The antibody Fv reviewed here covered a surface of an O-methyltransferase from an unclassified Streptomyces, formed by two neighbouring helices and the loops beside them. The surface mixed charged side chains with small nonpolar ones. All structures and binding outcomes described here came from computation rather than measurement.

Target sequence, possibly a single domain of the enzyme: MSISGTDAYAKELHLPPLVERALAAARAHGFPYSCRPEQGRLLHALAGGAETLIGETGTGCGVGLAWLAEGARAGVRLVSVERDPQRARVAAEVFADRPEVEVLCGDWRRIEERGPYDLLVLDGGGTAKTEDDSPPIRPGSSPRPAAS

Starting design: VH: DVQLQESGPSLVKPSQTLSLTCSVTGDSISSGSWSWIRKFPGNRLEYMGYVMDDDSTQYNPSLKSRISITRDTSKNQYYLDLNSVTTEDTATYYCANHNYDYWGQGTLVTVSA VL: DIVLTQSPATLSVTPGNSVSLSCRASQSVLRFLHWYQQKSHESPRLLIKYATTRESGIPSRFRGRGRGTRFRLSINSVETEDFGMYFCQQLLDFPQTFGGGTKLEIK

Folding the sequences together gives this model.
């Protein structure tokens, strides 16, 4: 990828209001690793299939979470985990008026404090993977590993 | 403890380039974003821009054609270049970290013939 | 750019009394609002982050409140070391603009 996730929005039009808010906060706080617009639109579409609970690890400043929250049905709750205390605070403030959204600060395994999830998005839907990483998006996933 | 310190000339002639250095100790500039802010006579503060840990930048549109912010992680320093200065660029220049909880002492730069 | 308007421009107070400083934004900044103190010949000192959270080491007599477009910084029982300039800054929309400041001075 030749440009950062946050910068990939430079010419995007017609973004959902919550996505625009999160993107503005990401830019104001110098966070370049937001999920790209094409990934965000996929998250938005997938969120519409969740009935109860959506999870995310790697909140960043909240752009991916905003796509999920905009796509989620009424009554669906969202939980996202961010390791960095500053980014977690920024994201929590982005969603302060959205009671269905909870941002946890800490290790990604904190996602396991909630669940089961109808949709679980790992690494904010597209960040770098390690040997421990699950696929970036797993609809219907539980935090407990499925038998594979 | 994190410390930031500005250095550079205190007097610059109109049309020249103002160049400042921010030296950082107690933290690494390889992560986060690192800012330049200036205060004009009369106490008006202006956010100038920042450089991020992927070397990308954001600049205040009022300065966009004249400003460059760069960094050298091996020296733990980041830099401000402001081209084509006028007397209206006379200000105290500050560097600051991404949380704004650490600022340099500030350096007054006067632009005068 | 989001414009922050601080009032009053100057506030004269006798030590021991309490004051409240105002910052209004031209559009909502949610709680993305910081407060700074700047004394003569010093750099800005972060007092309050995200409208209400005191920075470490800041005395409890400093309190921030507000959200959206209206914010206040209260100083209960002003002490002599509190005199100086106070600035607000919004952090929701780049560039992160500052208010014009309130000078707190001895009456």
């Amino acid at each position: 990828m030749s440009i950062s996730g946050t910068d990939a929005y430079a010419k995007e039009l017609h973004l959902p209001p919550l996505v625009e808010r999160a993107l503005a906060a990401a830019r104001a706080h110098g966070f370049p690793y937001s999920c790209r617009p094409e990934q965000g639109r996929l998250l938005h579409a997938l969120a519409g299939g969740a009935e109860t609970l959506i999870g995310e690890t790697g909140t960043g400043c909240g752009v991916g979470l905003a796509w999920l929250a905009e796509g989620a049905r009424a009554g669906v709750r969202l939980v996202s985990v961010e390791r960095d205390p500053q980014r977690a605070r920024v994201a929590a403030e982005v969603f302060a008026d959205r009671p269905e959204v909870e941002v946890l600060c800490g290790d990604w395994r904190r996602i396991e404090e909630r669940g089961p999830y109808d949709l679980l998005v790992l690494d904010g839907g597209g960040t770098a993977k390690t040997e421990d990483d699950s696929p970036p998006i797993r609809p219907g996933s539980s935090p407990r590993p499925a038998a594979s | 403890d994190v410390q930031l310190q500005e250095s550079g000339p205190s007097l610059v002639k109109p049309s020249q380039t103002l160049s400042l250095t921010c030296s950082v100790t107690g933290d690494s500039i390889s992560s986060g974003s690192w800012s330049w802010i200036r205060k004009f006579p009369g106490n008006r503060l202006e956010y100038m821009g920042y450089v991020m840990d992927d070397d990308s930048t954001q600049y205040n549109p009022s300065l966009k054609s004249r400003i460059s912010i760069t960094r050298d992680t091996s020296k733990n320093q980041y830099y401000l270049d402001l081209n084509s200065v006028t007397t209206e660029d006379t200000a105290t220049y500050y560097c600051a970290n991404h949380n704004y909880d650490y600022w340099g002492q500030g350096t007054l730069v006067t632009v005068s013939a | 750019d989001i414009v922050l308007t601080q009032s009053p421009a100057t506030l004269s107070v006798t030590p021991g009394n309490s004051v409240s400083l105002s910052c209004r934004a031209s559009q909502s900044v949610l709680r993305f609002l910081h407060w700074y103190q700047q004394k003569s010949h010093e750099s800005p000192r972060l007092l309050i982050k995200y409208a209400t959270t005191r920075e470490s080491g800041i005395p409890s007599r400093f309190r921030g409140r507000g959200r959206g477009t209206r914010f206040r910084l209260s100083i209960n029982s002003v002490e002599t070391e509190d005199f100086g300039m106070y600035f607000c800054q919004q952090l929701l929309d780049f560039p992160q603009t500052f208010g014009g400041g309130t000078k707190l001075e001895i009456k």

Residues are numbered sequentially along each chain. HC and LC mark the antibody's heavy and light chains, and residues without either label belong to the target.

At the start, the HC lay mainly along the stretch from Arg27 to Tyr33 and reached across to Gln86. The LC covered both helices, one carrying Arg21 to His29 and the other Arg89 to Val94. This was the first working design.

The first step changed LC Phe32 to Leu and LC Gln96 to Trp, and predicted binding was far weaker. In CDR-L1, the phenylalanine had bridged the helices, touching Ala25, His29, Val90, Glu93 and Val94. The CDR-L3 glutamine had hydrogen-bonded to the backbone of Ala28. The variant could not be placed reliably, so losing either the ring or the bond may have mattered.

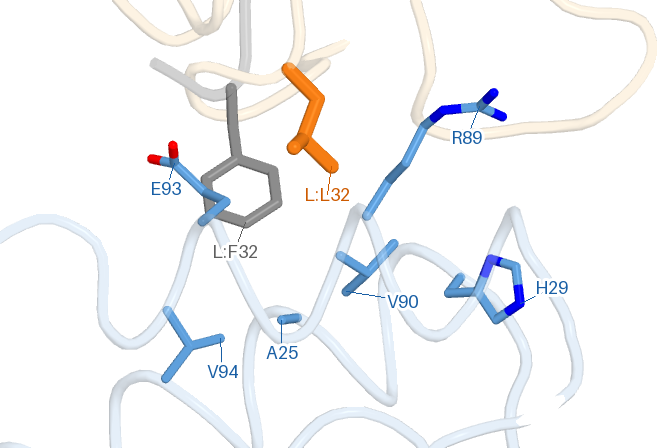
LC Phe32 to Leu near target Ala25, His29, Val90, Glu93 and Val94, with the old side chain gray, the new one orange and the target's residues blue. Dashes in these pictures mark polar contacts in a single prediction; the description keeps to bonds found in a majority of the models.

Next came HC Ser56 to Glu and LC Leu91 to Phe, which made predicted binding much weaker. The CDR-H2 serine had only brushed Asp7, and the CDR-L3 leucine had grazed Ala28 and His29. No dependable complex emerged. Such light contacts did not explain the loss, though a rigid ring might have crowded that helix end.

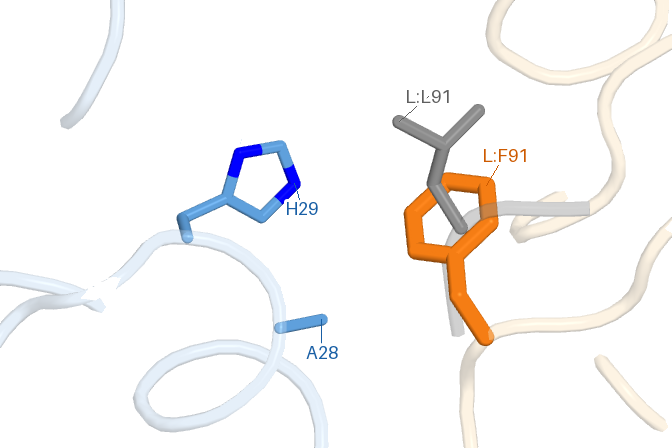
LC Leu91 to Phe beside target Ala28 and His29.

With HC Ser33 to Asp and LC Arg31 to Ser, predicted binding was again far weaker. The CDR-H1 serine had sat at the edge of His29 and Gly30, while the CDR-L1 arginine had formed a salt bridge with Glu93. The binding mode became uncertain. Serine could not replace that charge pair, and aspartate may have been awkward so near the target's backbone.

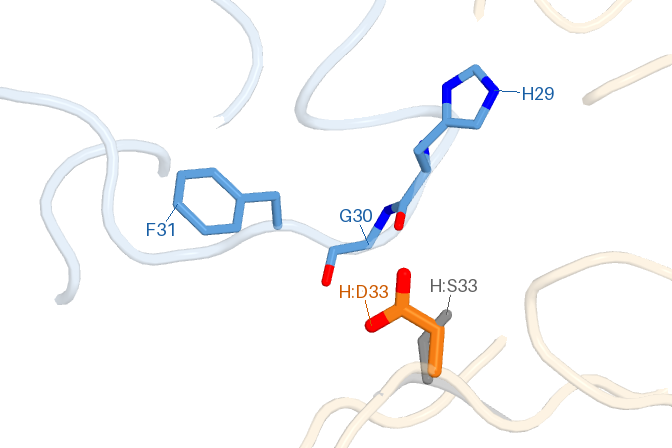
HC Ser33 to Asp, overlaid on the earlier pose, with target His29, Gly30 and Phe31.

Mutating HC Asp53 to Ser and LC Thr53 to Arg gave much weaker predicted binding. Both original residues had made hydrogen bonds, the CDR-H2 aspartate to Tyr33 and the CDR-L2 threonine to Arg89. No trustworthy pose was found. Serine may have been too short for Tyr33, and the new arginine could have been repelled by Arg89.

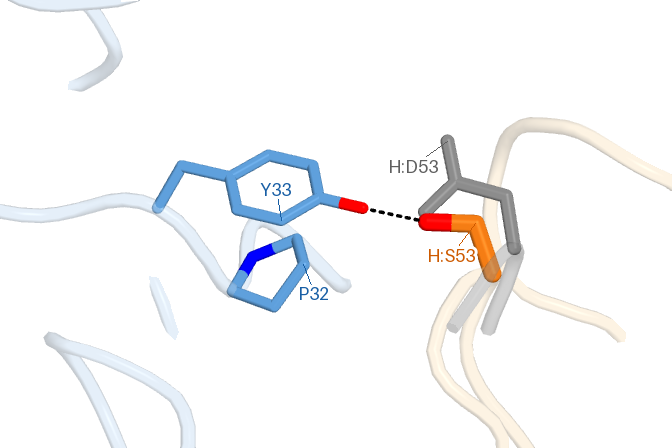
HC Asp53 to Ser next to target Pro32 and Tyr33.

The following step combined HC Asp54 to Asn with LC Leu30 to Met, and predicted binding became stronger. In CDR-H2, the aspartate had rested on Pro32, whereas the asparagine only skimmed Met1 and Ser2. The CDR-L1 methionine lay against Arg21 as leucine had, and HC Asn99 lost its packing on Gln86. These contacts did not account for the gain. Both mutations entered the working design.

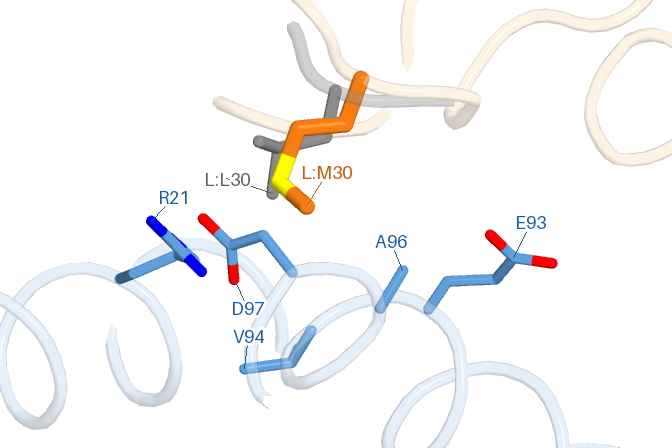
LC Leu30 to Met with target Arg21, Glu93, Val94 and Asp97.

HC Ser56 to Glu was then paired with HC Asn99 to Tyr, giving stronger predicted binding. Where serine had scarcely reached Asp7, the longer glutamate packed against Ile3 and Ser4, hydrogen-bonding to both backbones and to the Ser4 side chain. In CDR-H3, tyrosine traded a hydrogen bond to Gln86 for packing against it. HC Ser33 also gained a bond to the Gly30 backbone, and HC Asn54 settled onto Pro32.

Both mutations were kept. The new hold on the target's N-terminus plausibly helped, though its share was not isolated. The result also cast suspicion on LC Phe91 in the second step, albeit on a different background.

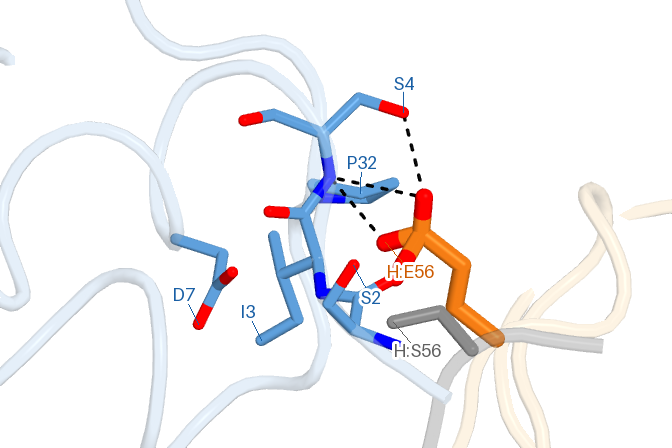
HC Ser56 to Glu among target Ser2, Ile3, Ser4 and Asp7.

Changing HC Asp53 to Pro and LC Tyr50 to Met left predicted binding far weaker. The aspartate had bonded to Tyr33, and the CDR-L2 tyrosine had lain across Arg89 and Glu93 while hydrogen-bonding to His29. The variant had no convincing placement. Neither new side chain was suited to those bonds, and proline may also have distorted its loop.

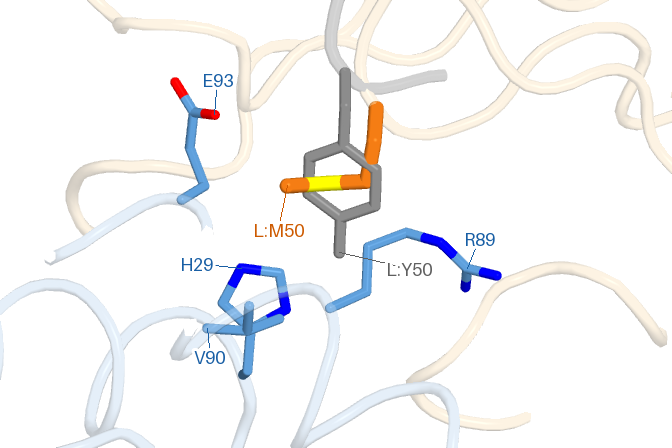
LC Tyr50 to Met near target His29, Arg89, Val90 and Glu93.

When LC Met30 and LC Phe32 were both changed to Tyr, predicted binding was much weaker. The methionine had leaned on Arg21, and the phenylalanine on Ala25, His29, Glu93 and Val94. The complex could not be modelled with confidence. The largely nonpolar site between the helices may have had little room for a hydroxyl, although the extra ring at position 30 could also have interfered.

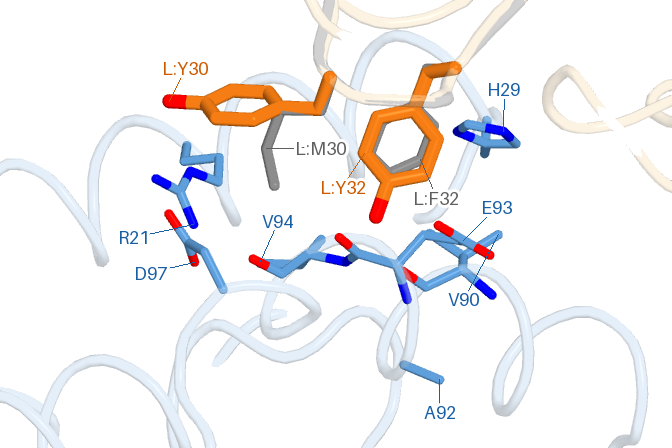
LC Phe32 to Tyr and LC Met30 to Tyr, overlaid on the earlier pose, with target Arg21, His29, Val90, Glu93 and Val94.

Another step joined LC Phe32 to Tyr with LC Leu92 to Gly, and predicted binding was far weaker than for the working design. The tyrosine hydrogen-bonded to the Val90 backbone and packed on that residue, but lost Val94. In CDR-L3, glycine kept leucine's faint contacts with Ala24, Ala25 and Ala28, though not Arg21. The antibody shifted, breaking the HC Ser33 bond to Gly30 and the packing of HC Asn54 on Pro32 and LC Tyr50 on Glu93. One new bond apparently could not offset the wider disturbance.

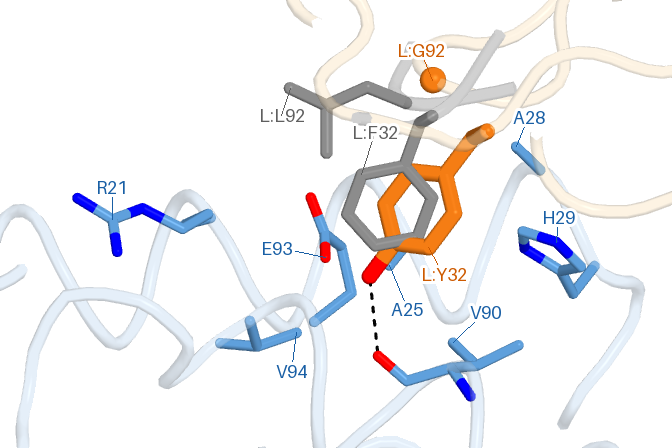
LC Phe32 to Tyr and LC Leu92 to Gly with target Arg21, Ala25, Ala28, His29, Val90 and Val94.

HC Gln58 to Met together with LC Leu91 to Met produced stronger predicted binding. Two marginal contacts became packing contacts, with the CDR-H2 methionine on Arg27 and the CDR-L3 methionine on His29. A flexible, unbranched side chain may have fitted beside His29 where phenylalanine could not. The gain came despite losing the HC Ser33 bond to Gly30, the LC Tyr50 bond to His29 and LC Phe32's packing on Ala25. Both methionines were carried forward.

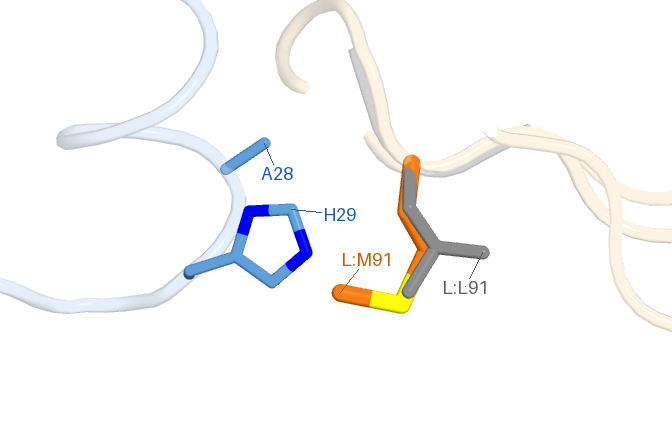
LC Leu91 to Met beside target Ala28 and His29.

After LC Arg31 to Trp and LC Tyr50 to Asn, predicted binding was much weaker. Both original residues had engaged Glu93, the arginine through its salt bridge and the tyrosine by packing there and on Arg89. No credible pose resulted. Removing the charge partner and shrinking the flat cover at once probably undermined the hold on this helix.

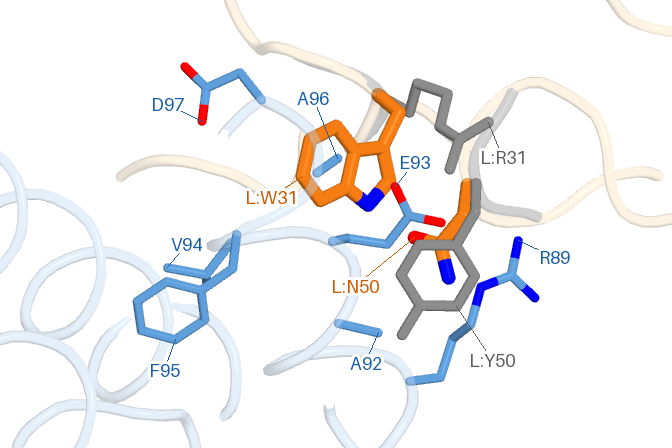
LC Tyr50 to Asn and LC Arg31 to Trp, overlaid on the earlier pose, with target Arg89, Glu93 and Val94.

The pairing of HC Tyr50 to Leu and HC Tyr99 to His left predicted binding about the same. In CDR-H2, leucine stayed on Gly30 but gave up tyrosine's packing and backbone hydrogen bond at Arg27. Histidine kept the packing on Gln86 and added a hydrogen bond. The effects may have cancelled, or both may have been small. The working design was unchanged.

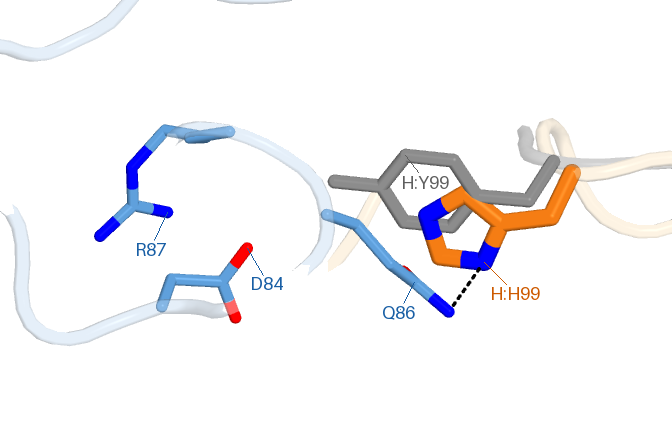
HC Tyr99 to His with target Asp84, Gln86 and Arg87.

A step with HC Asp53 to Gly and LC Arg31 to Lys made predicted binding weaker. Glycine lost the bond and packing at Tyr33 and found no steady replacement. Lysine still lay against Glu93 but formed no salt bridge, suggesting that arginine's reach and geometry mattered along with its charge.

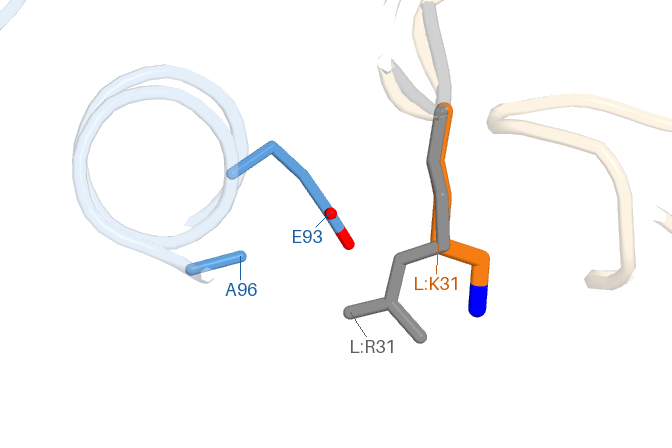
LC Arg31 to Lys near target Glu93 and Ala96.

Changing LC Phe32 to Asn and LC Leu92 to Phe resulted in far weaker predicted binding. The ring at position 32 had covered His29, Val90, Glu93 and Val94, while the leucine had lightly skirted the helix from Arg21 to Ala28. The variant's placement was unresolved. A small amide was probably a poor match for the valines, and the relocated ring evidently did not compensate.

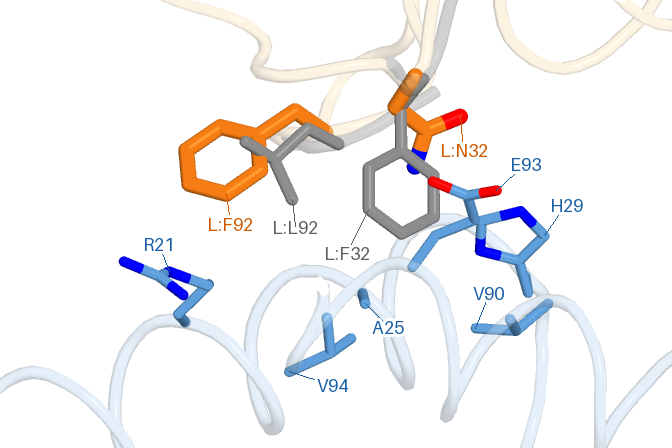
LC Leu92 to Phe and LC Phe32 to Asn, overlaid on the earlier pose, with target Arg21, Ala25, His29, Val90 and Val94.

The best design overall carried HC Asn54, Glu56, Met58 and Tyr99 with LC Met30 and Met91. Its predicted binding was far stronger than that of the starting design, and its interface was modelled with confidence.

Final design: VH: DVQLQESGPSLVKPSQTLSLTCSVTGDSISSGSWSWIRKFPGNRLEYMGYVMDNDETMYNPSLKSRISITRDTSKNQYYLDLNSVTTEDTATYYCANHYYDYWGQGTLVTVSA VL: DIVLTQSPATLSVTPGNSVSLSCRASQSVMRFLHWYQQKSHESPRLLIKYATTRESGIPSRFRGRGRGTRFRLSINSVETEDFGMYFCQQMLDFPQTFGGGTKLEIK

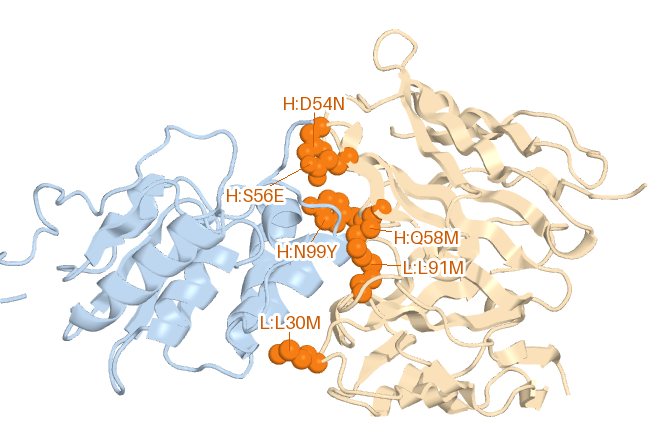
The whole final complex, with the target pale blue, the antibody pale orange and side chains that differ from the start as orange spheres.

Because mutations came in pairs, the preferences at single positions remained inferences. The predictions favored phenylalanine at LC 32 between the helices, arginine at LC 31 against Glu93, tyrosine at LC 50 over Arg89 and Glu93, and aspartate at HC 53 for Tyr33. Every step replacing one of these weakened predicted binding. The hydrogen bonds from LC Thr53 to Arg89 and LC Gln96 to Ala28 also appeared worth keeping, on thinner evidence.

Around that core, the predictions favored flexible methionines against Arg21, Arg27 and His29, a neutral asparagine by Pro32, and a glutamate reaching Ser4, despite the like charge of nearby Asp7. HC 50 and HC 99 seemed more forgiving, with either tyrosine or histidine able to cover Gln86. The predictions argued against added aromatic bulk at LC 91, 92 or 96, even a conservative change to the ring at LC 32, and giving up the salt bridge to Glu93.